Student: This site on a Clostridium ABC transporter substrate-binding protein mixes charged side chains with prolines and isoleucines. How does a nanobody cover the greasy parts without burying charges unpaired?

The target is: MFNRIITRFVSRKGIVIKNLKDLSGKKIAVPQFGNTQDLTLRKILSDNGLKDKTKGGTVEVRQAANADILALLQKGDIDAALVPEPWGSRLIKEKSANIILDYKDVFR

The starting nanobody is: EVQLVESGGGLVQPGGSLRLSCAASGFTFDDVNMAWFRQAPGKEREFVAESYDPDNIYYGASVVGRFTMSRDDSKNTVYLQMNSLRAEDTAVYYCAALDLSAEEEASYYWGQGTLVTVSS

Modelled complex:
């Protein structure tokens, strides 16, 4: 049964995002403006009192293809990304990114 | 063909324990996340646990500290140990697999579910 896009929110190694307000000042990629990941990110920012820089906020939202996310995270060109599966889980299993846990109320 | 078959559901008293199993076939565990979800009557399906690897497992807030997921990749089987059960844990429990080898977008494959009823 295949019918819903599963979105993961991941961050690069080397930064600490303990809660969603920590996204202030961060560079965050989505695959395409206007898609599920972008709309999800916009809602997350709004719910936490944050805005995209183009709306006068502190968060830089960029468009980047799913396949480019690893390189961008490793270089520090972005701090985080929302991606559809399997892209998020591949990064987690490779130990190349961290899950942002506060996003879905998940715990270790 | 991908198949997920849950077992171990039943009737248990509050405070009791149950262990669920999920036998998987049609794929290798190297390329999947395995997960448990549940659906109570009249509610949306709820995340319970997800295993990226045998040692990398995450839990939903409502079950953390009470439920333990384990994964035996050599047997293509996952388990859910449910302790300190409460009436609100009553649900159909689903095993799920997320295929990480998909080229663009992946979705969960779902089992048929096994009913757990926690009642006096």
């Amino acid at each position: 049964m295949f019918n819903r896009i599963i979105t993961r929110f991941v961050s690069r190694k080397g930064i600490v995002i303990k809660n969603l307000k920590d996204l202030s000042g961060k560079k965050i990629a989505v695959p395409q403006f206007g898609n599920t990941q972008d709309l999800t990110l916009r809602k997350i920012l709004s719910d936490n009192g944050l805005k995209d820089k183009t709306k006068g906020g502190t968060v830089e939202v960029r468009q980047a293809a799913n396949a480019d996310i690893l390189a961008l995270l490793q270089k520090g060109d972005i701090d985080a990304a929302l991606v559809p599966e399997p892209w998020g889980s591949r990064l987690i299993k490779e130990k190349s990114a961290n899950i942002i846990l506060d996003y879905k109320d998940v715990f270790r | 063909e991908v198949q997920l078959v849950e077992s171990g559901g039943g009737l248990v008293q509050p405070g009791g324990s149950l262990r669920l199993s999920c036998a998987a076939s049609g794929f290798t565990f190297d390329d999947v996340n395995m997960a448990w979800f549940r659906q109570a009557p009249g509610k949306e399906r709820e995340f319970v646990a997800e295993s990226y690897d045998p040692d990398n497992i995450y839990y939903g807030a409502s079950v953390v500290g009470r439920f333990t997921m384990s994964r035996d990749d050599s047997k293509n089987t996952v388990y859910l140990q449910m302790n300190s059960l409460r009436a609100e844990d009553t649900a159909v429990y689903y095993c799920a697999a997320l295929d990480l080898s998909a080229e663009e977008e992946a979705s969960y494959y779902w089992g048929q579910g096994t009913l757990v009823t926690v009642s006096s």

Tutor: The structures and outcomes here all come from computation, not measurement. Numbering is sequential along each chain, rather than by an antibody scheme. Residues are the nanobody's unless marked as the target's, and each mutant is built on the reference, the best design so far.

Student: Is p.Asn33Asp + p.Asp53Ser + p.Ala102Ser an improvement or a regression?

Tutor: A large predicted regression, with no reliable placement. In the reference, Asn33 in CDR1 hydrogen-bonds to target Ser89, and Ala102's backbone to target Arg90; Asp53 contributes little. Burying a charge at 33 may be costly.

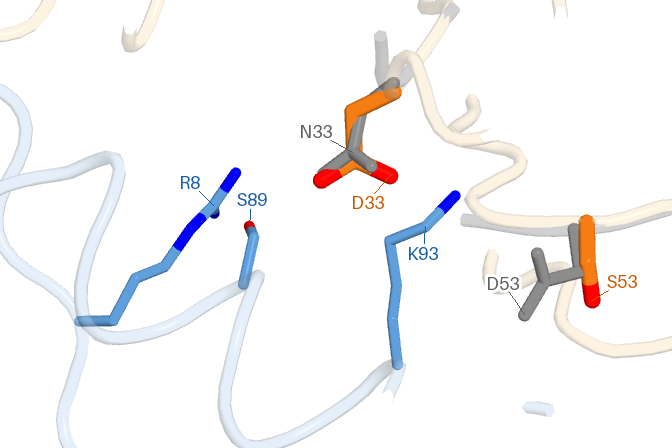
p.Asn33Asp + p.Asp53Ser on the earlier pose, old side chains gray, new orange, and target Arg8, Ser89 and Lys93 blue. Each close-up shows one of several predicted models, with close polar atoms joined by dashes; the text goes by what most predictions agree on, which may be fewer bonds.

Student: Does p.Ala102Ser + p.Glu103Trp + p.Tyr109Trp change the hold?

Tutor: Yes, the modelled hold weakens. Trp103 in CDR3 gains packing against target Trp87 and Arg90, but hydrogen bonds to target Arg90, Glu85 and Arg8 disappear, perhaps outweighing it.

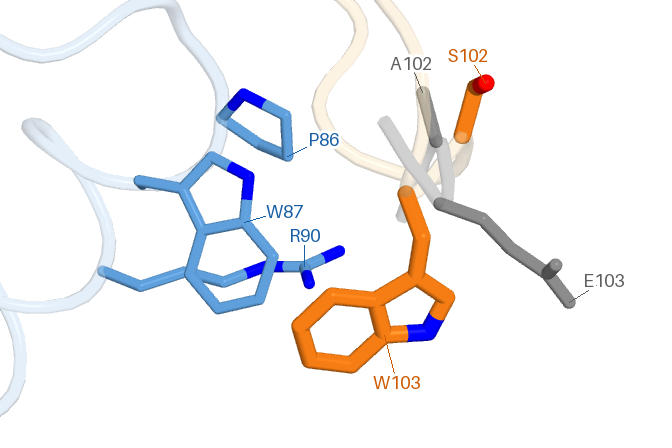
p.Glu103Trp + p.Ala102Ser beside target Pro86, Trp87 and Arg90.

Student: Is p.Glu50Gln + p.Tyr52Gln + p.Leu98Asp tighter or looser?

Tutor: Far looser in prediction, with no dependable pose. It removes Glu50's salt bridge to target Arg8 and Tyr52's ring against target Ser89, Ile92 and Lys93. Asp98 might also repel target Glu85, where leucine rests.

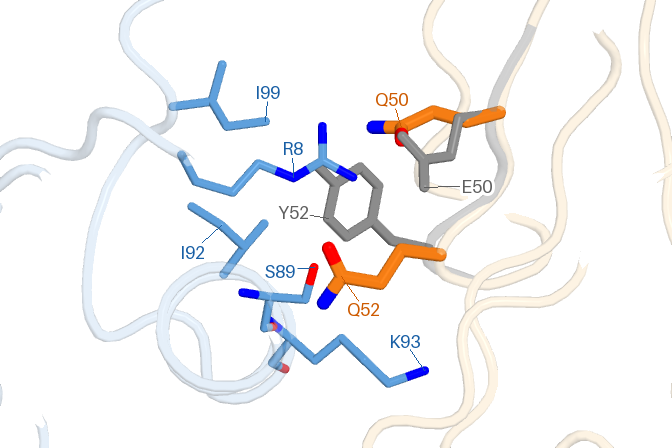
p.Tyr52Gln + p.Glu50Gln on the earlier pose, with target Arg8, Ile92 and Lys93.

Student: Gain, loss or neutral for p.Asp99Gln + p.Glu105Ile + p.Tyr109Trp?

Tutor: Computed as neutral, so the reference stays. Ile105 gives up glutamate's contacts with target Ile5 and Pro84, and backbone hydrogen bonds are lost, while Leu98 reaches target Ile6, possibly compensating.

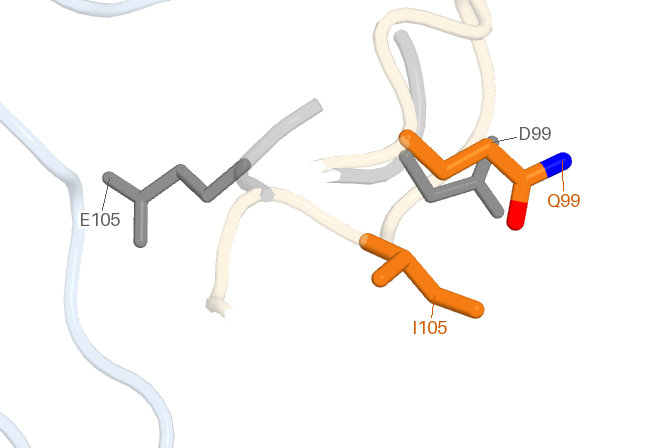
p.Glu105Ile + p.Asp99Gln, with the old binder laid onto the new pose.

Student: True or false: p.Asn33Asp + p.Leu98Phe + p.Glu105Gln strengthens binding.

Tutor: False; predicted binding is far weaker, and the placement uncertain. Aspartate again replaces the neutral partner of target Ser89, and phenylalanine may crowd target Glu85.

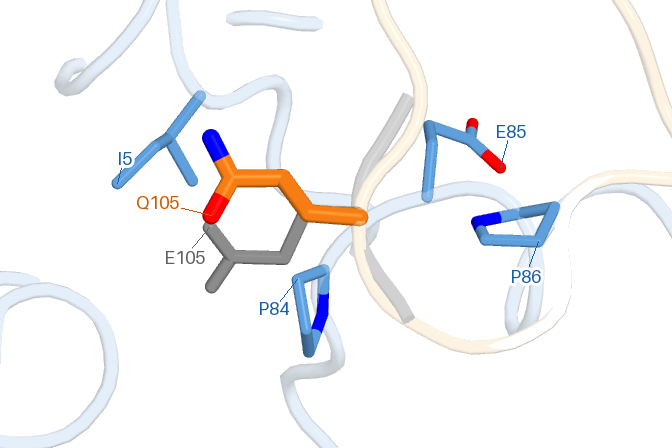
p.Glu105Gln near target Ile5, Pro84 and Glu85.

Student: Does p.Leu98Tyr + p.Asp99Phe + p.Tyr108Leu improve on the reference or regress?

Tutor: It regresses sharply in the model, leaving no trustworthy contacts. Tyr108 lies against target Ile6 and hydrogen-bonds to target Arg8; leucine lacks both ring and hydroxyl. Tyr98 may also be too bulky.

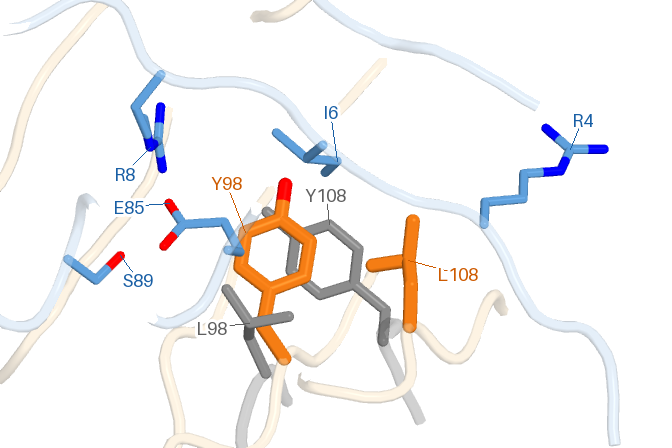
p.Leu98Tyr + p.Tyr108Leu near target Ile6, Arg8 and Glu85.

Student: With p.Glu50Asn + p.Tyr58Met + p.Glu105His, does the nanobody hold on differently?

Tutor: Yes, its expected hold is much poorer, with no settled pose. CDR2 loses the charge that pairs with target Arg8, and the tyrosine contacting target Leu101, Val106 and Arg108.

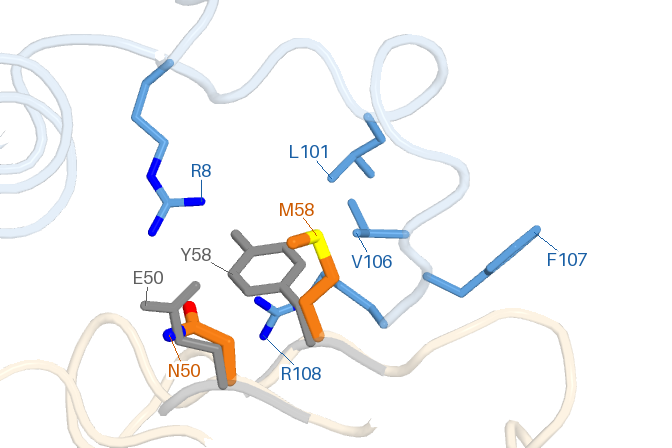
p.Tyr58Met + p.Glu50Asn on the earlier pose, with target Arg8, Val106 and Arg108.

Student: Tighter or looser with p.Asn33Val + p.Tyr58Asn + p.Glu105Asp?

Tutor: Neither; predicted affinity roughly matches the reference, which stays. The pose shifts, Val33 and Asn58 only graze the target, and Asp105 still meets target Pro84. The old hydrogen bonds from 33 and 58 seem dispensable.

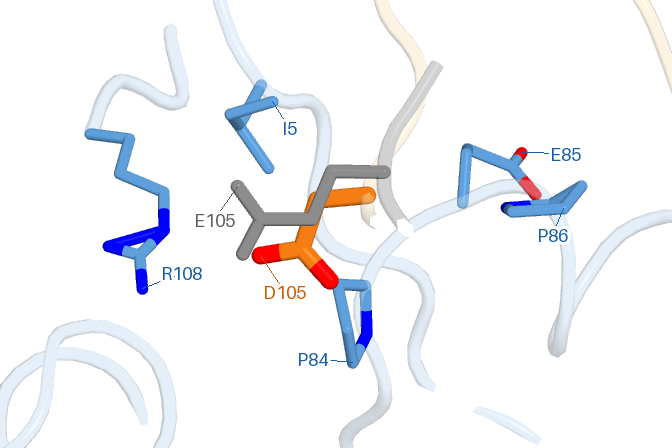
p.Glu105Asp near target Ile5, Pro84 and Glu85.

Student: Is p.Glu50Asn + p.Ile57Val + p.Ala106Ser a gain, a loss or neutral?

Tutor: A large computed loss, without a credible pose. Ile57 is peripheral, but Ala106 nestles against target Glu85 and Pro86, where serine may fit poorly. Losing Glu50's charge is again a suspect.

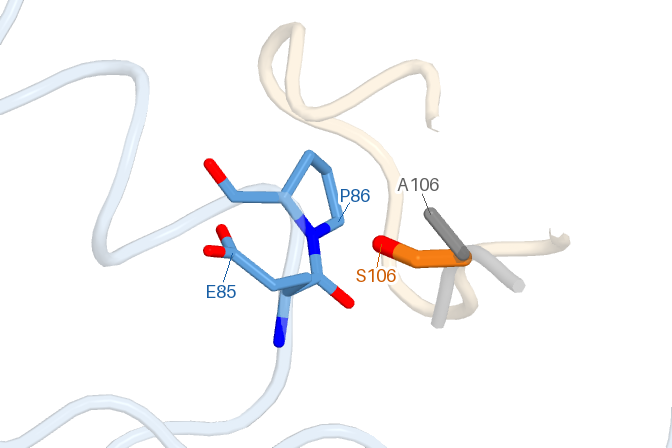
p.Ala106Ser on the earlier pose, with target Glu85 and Pro86.

Student: True or false: p.Asp30Ile + p.Asn33Val + p.Tyr52Phe strengthens binding.

Tutor: True, predicted binding improves, and this becomes the reference. Where Asp30 only brushes target Lys93, Ile30 makes a backbone hydrogen bond. Phe52 keeps the packing on target Ser89, Ile92 and Lys93, while Val33 drops its hydrogen bond. A less polar face may be cheaper to bury, though no single mutation can claim the credit.

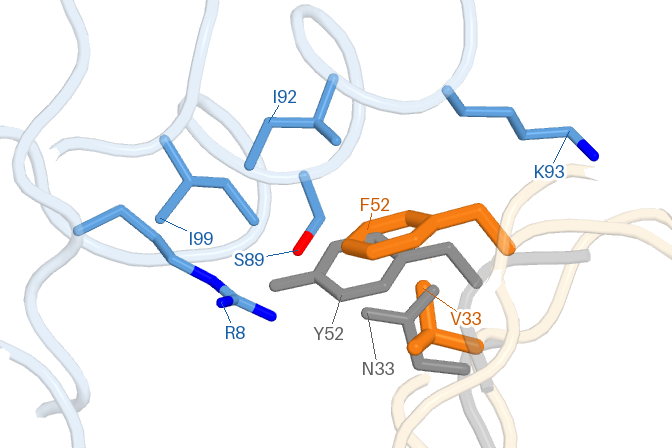
p.Tyr52Phe + p.Asn33Val beside target Ser89, Ile92 and Lys93.

Student: Improvement or regression for p.Phe52Val + p.Glu104Ile + p.Tyr108Trp?

Tutor: A steep predicted regression. Val52 no longer reaches target Ser89, suggesting that the ring matters. Yet Ile104 gains a backbone hydrogen bond to target Trp87 and Trp108 adds target Tyr103, so the contacts explain this only partly.

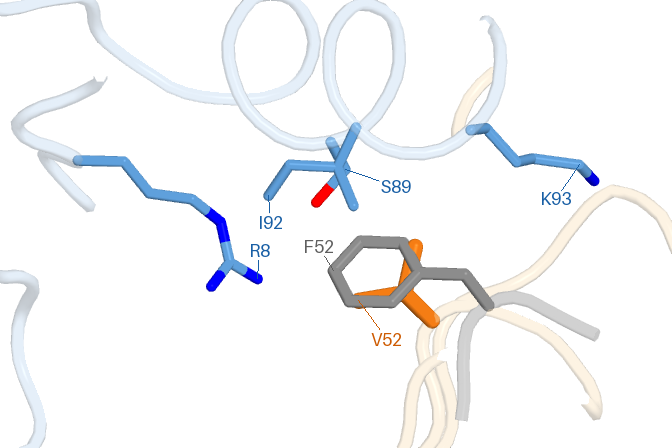
p.Phe52Val beside target Ser89, Ile92 and Lys93.

Student: Does swapping in p.Ile30Val + p.Asp53Gln + p.Tyr58Trp alter the hold?

Tutor: Yes, it loses hold in the model. Val30 keeps the backbone bond to target Lys93, Gln53 leans on that lysine, and Trp58 extends from target Ile99 to target Val106, Phe107 and Arg108. These added contacts leave the decline unexplained.

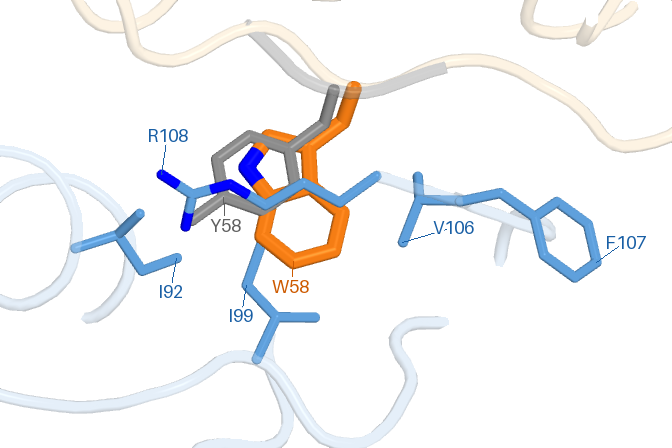
p.Tyr58Trp with target Ile99, Val106, Phe107 and Arg108.

Student: Is p.Ala102Trp + p.Glu105Leu + p.Tyr108Asp a tighter or looser binder?

Tutor: Much looser, by prediction. The pose shifts: Leu105 loses target Ile5 and Pro84, Asp108 trades target Ile6 for target Phe2, and Ala106's backbone pairing with target Glu85 breaks. Aspartate is probably a poor substitute for a ring against isoleucine.

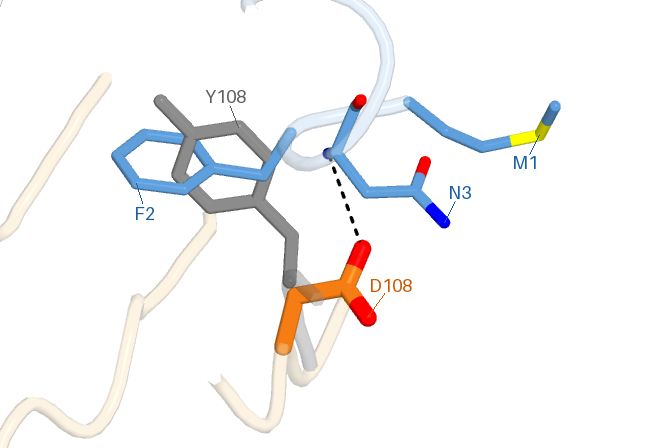
p.Tyr108Asp near target Met1, Phe2 and Asn3, with the old binder on the new pose.

Student: How would you label p.Glu50Tyr + p.Leu100Glu + p.Glu105Ile?

Tutor: A heavy predicted loss, with no reliable arrangement. Besides removing the salt bridge, it puts a charge where Leu100 lies along target Ser89 and Lys93. Lysine's long hydrocarbon stem may prefer leucine.

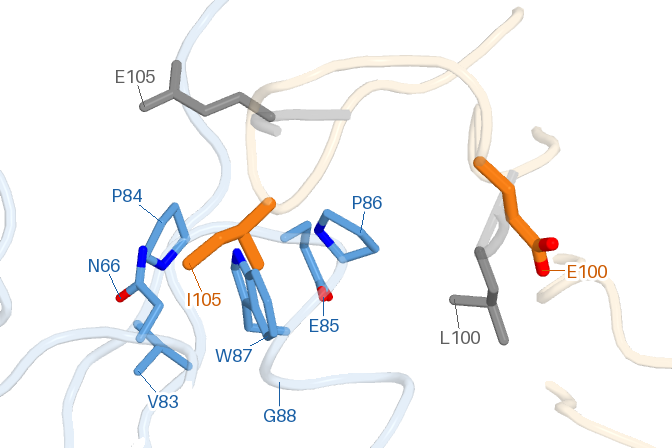
p.Glu105Ile + p.Leu100Glu on the earlier pose, with target Pro84, Glu85, Pro86 and Trp87.

Student: True or false: p.Glu50Leu + p.Leu98Ile + p.Ala102Phe strengthens binding.

Tutor: False; computed binding is far weaker, and the pose unresolved. Leucine cannot form a salt bridge with target Arg8, and the reshaped CDR3 side chains may fit badly near target Glu85 and Arg90.

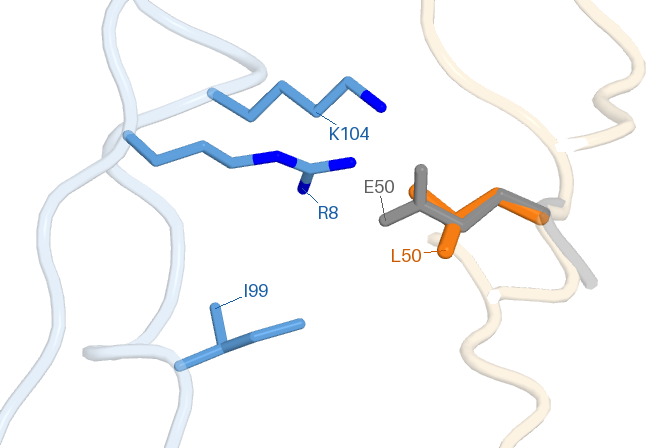
p.Glu50Leu on the earlier pose, with target Arg8, Ile99 and Lys104.

Student: Is p.Tyr58Arg + p.Tyr59Glu + p.Glu105Tyr an improvement or a regression?

Tutor: A predicted improvement, and the new reference. Arg58 keeps tyrosine's contact with target Ile99 and adds a salt bridge to target Asp102, despite the like charge of target Arg8 nearby. Tyr105 rests on target Pro84, as glutamate does, and Glu59 makes no lasting contact. Either the charge pair or a ring against proline could help.

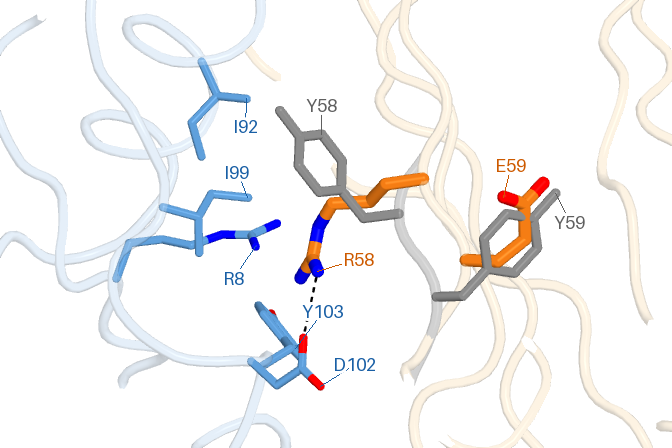
p.Tyr58Arg + p.Tyr59Glu near target Arg8, Ile99 and Asp102.

Student: Does p.Glu50Asp + p.Ala102Leu + p.Tyr105Leu hold on any differently?

Tutor: Yes, far more weakly in the model, with no convincing placement. Aspartate keeps the charge but may be too short to reach target Arg8. The ring on target Pro84 also goes.

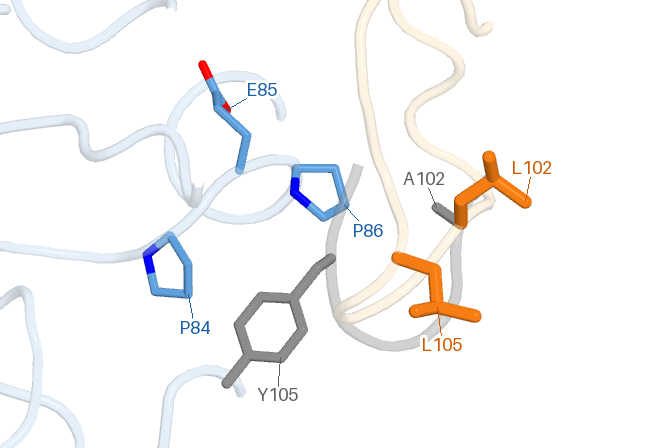
p.Tyr105Leu + p.Ala102Leu on the earlier pose, with target Pro84, Glu85 and Pro86.

Student: Tighter or looser with p.Val32Tyr + p.Pro54Glu + p.Ser101Thr?

Tutor: Tighter in prediction, so it becomes the reference. Positions 32 and 54 still lack stable target contacts, and Thr101, like serine, just skims target Arg90. The effect may be indirect: Leu98 and Ala102 now meet target Pro86, and Leu100 lies against target Arg90.

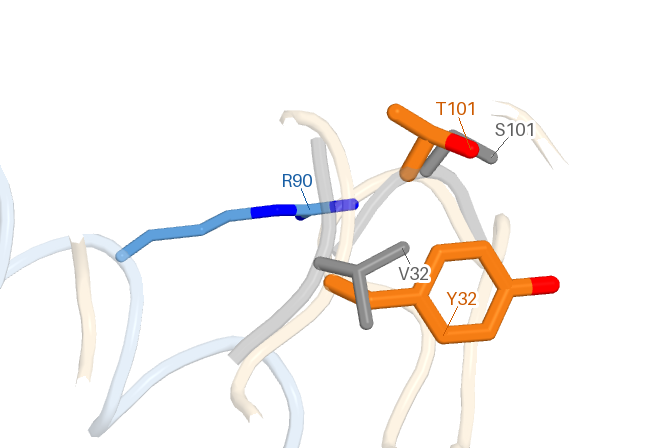
p.Ser101Thr + p.Val32Tyr with target Arg90.

Student: Gain, loss or neutral for p.Glu50Pro + p.Leu98Tyr + p.Tyr105Phe?

Tutor: A large predicted loss, with no dependable pose. Proline removes the acid facing target Arg8 and may distort its own strand, while Tyr98 may crowd target Glu85 and Pro86. Phe105 retains a ring, making it a less likely cause.

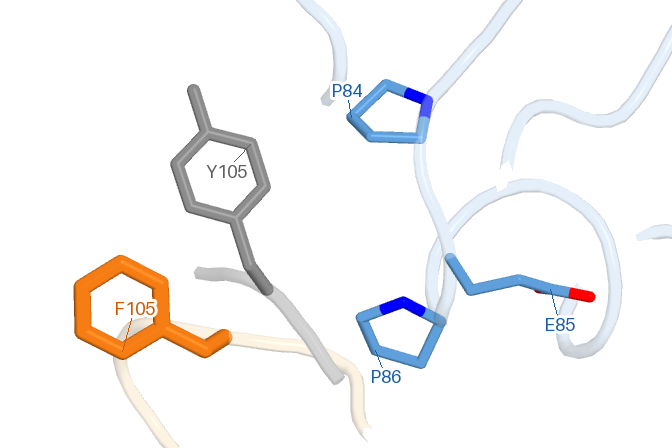
p.Tyr105Phe on the earlier pose, with target Pro84, Glu85 and Pro86.

Student: Which design is best overall?

Tutor: The one carrying p.Asp30Ile + p.Val32Tyr + p.Asn33Val + p.Tyr52Phe + p.Pro54Glu + p.Tyr58Arg + p.Tyr59Glu + p.Ser101Thr + p.Glu105Tyr. It is predicted to bind far better than the start, with a confidently modelled interface, although Arg58's salt bridge does not persist.

Its sequence is: EVQLVESGGGLVQPGGSLRLSCAASGFTFIDYVMAWFRQAPGKEREFVAESFDEDNIREGASVVGRFTMSRDDSKNTVYLQMNSLRAEDTAVYYCAALDLTAEEYASYYWGQGTLVTVSS

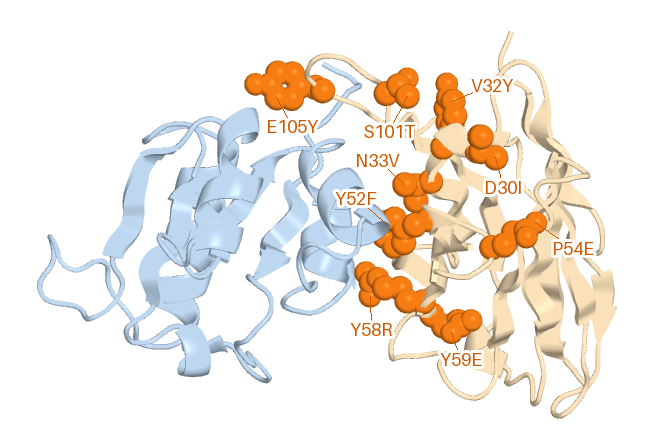
The final complex, target pale blue and binder pale orange, with side chains changed from the start as orange spheres.

Student: What does this target want from a binder?

Tutor: The predictions favor glutamate at 50 for target Arg8, an aromatic ring at 52 against the target's Ser89 to Lys93 helix, and leucines at 98 and 100 along target Glu85 to Lys93. They favor small residues at 102 and 106, whose backbones bond to target Arg90 and Glu85, and tyrosine at 108 on target Ile6. Positions 58 and 105 are more tolerant, with arginine and tyrosine in the best combination.

They disfavor aspartate at 33, added bulk at the expense of backbone hydrogen bonds, and every tried replacement of Glu50 or Leu98, even conservative ones. Since the mutations always come in groups, each single-position preference remains an inference.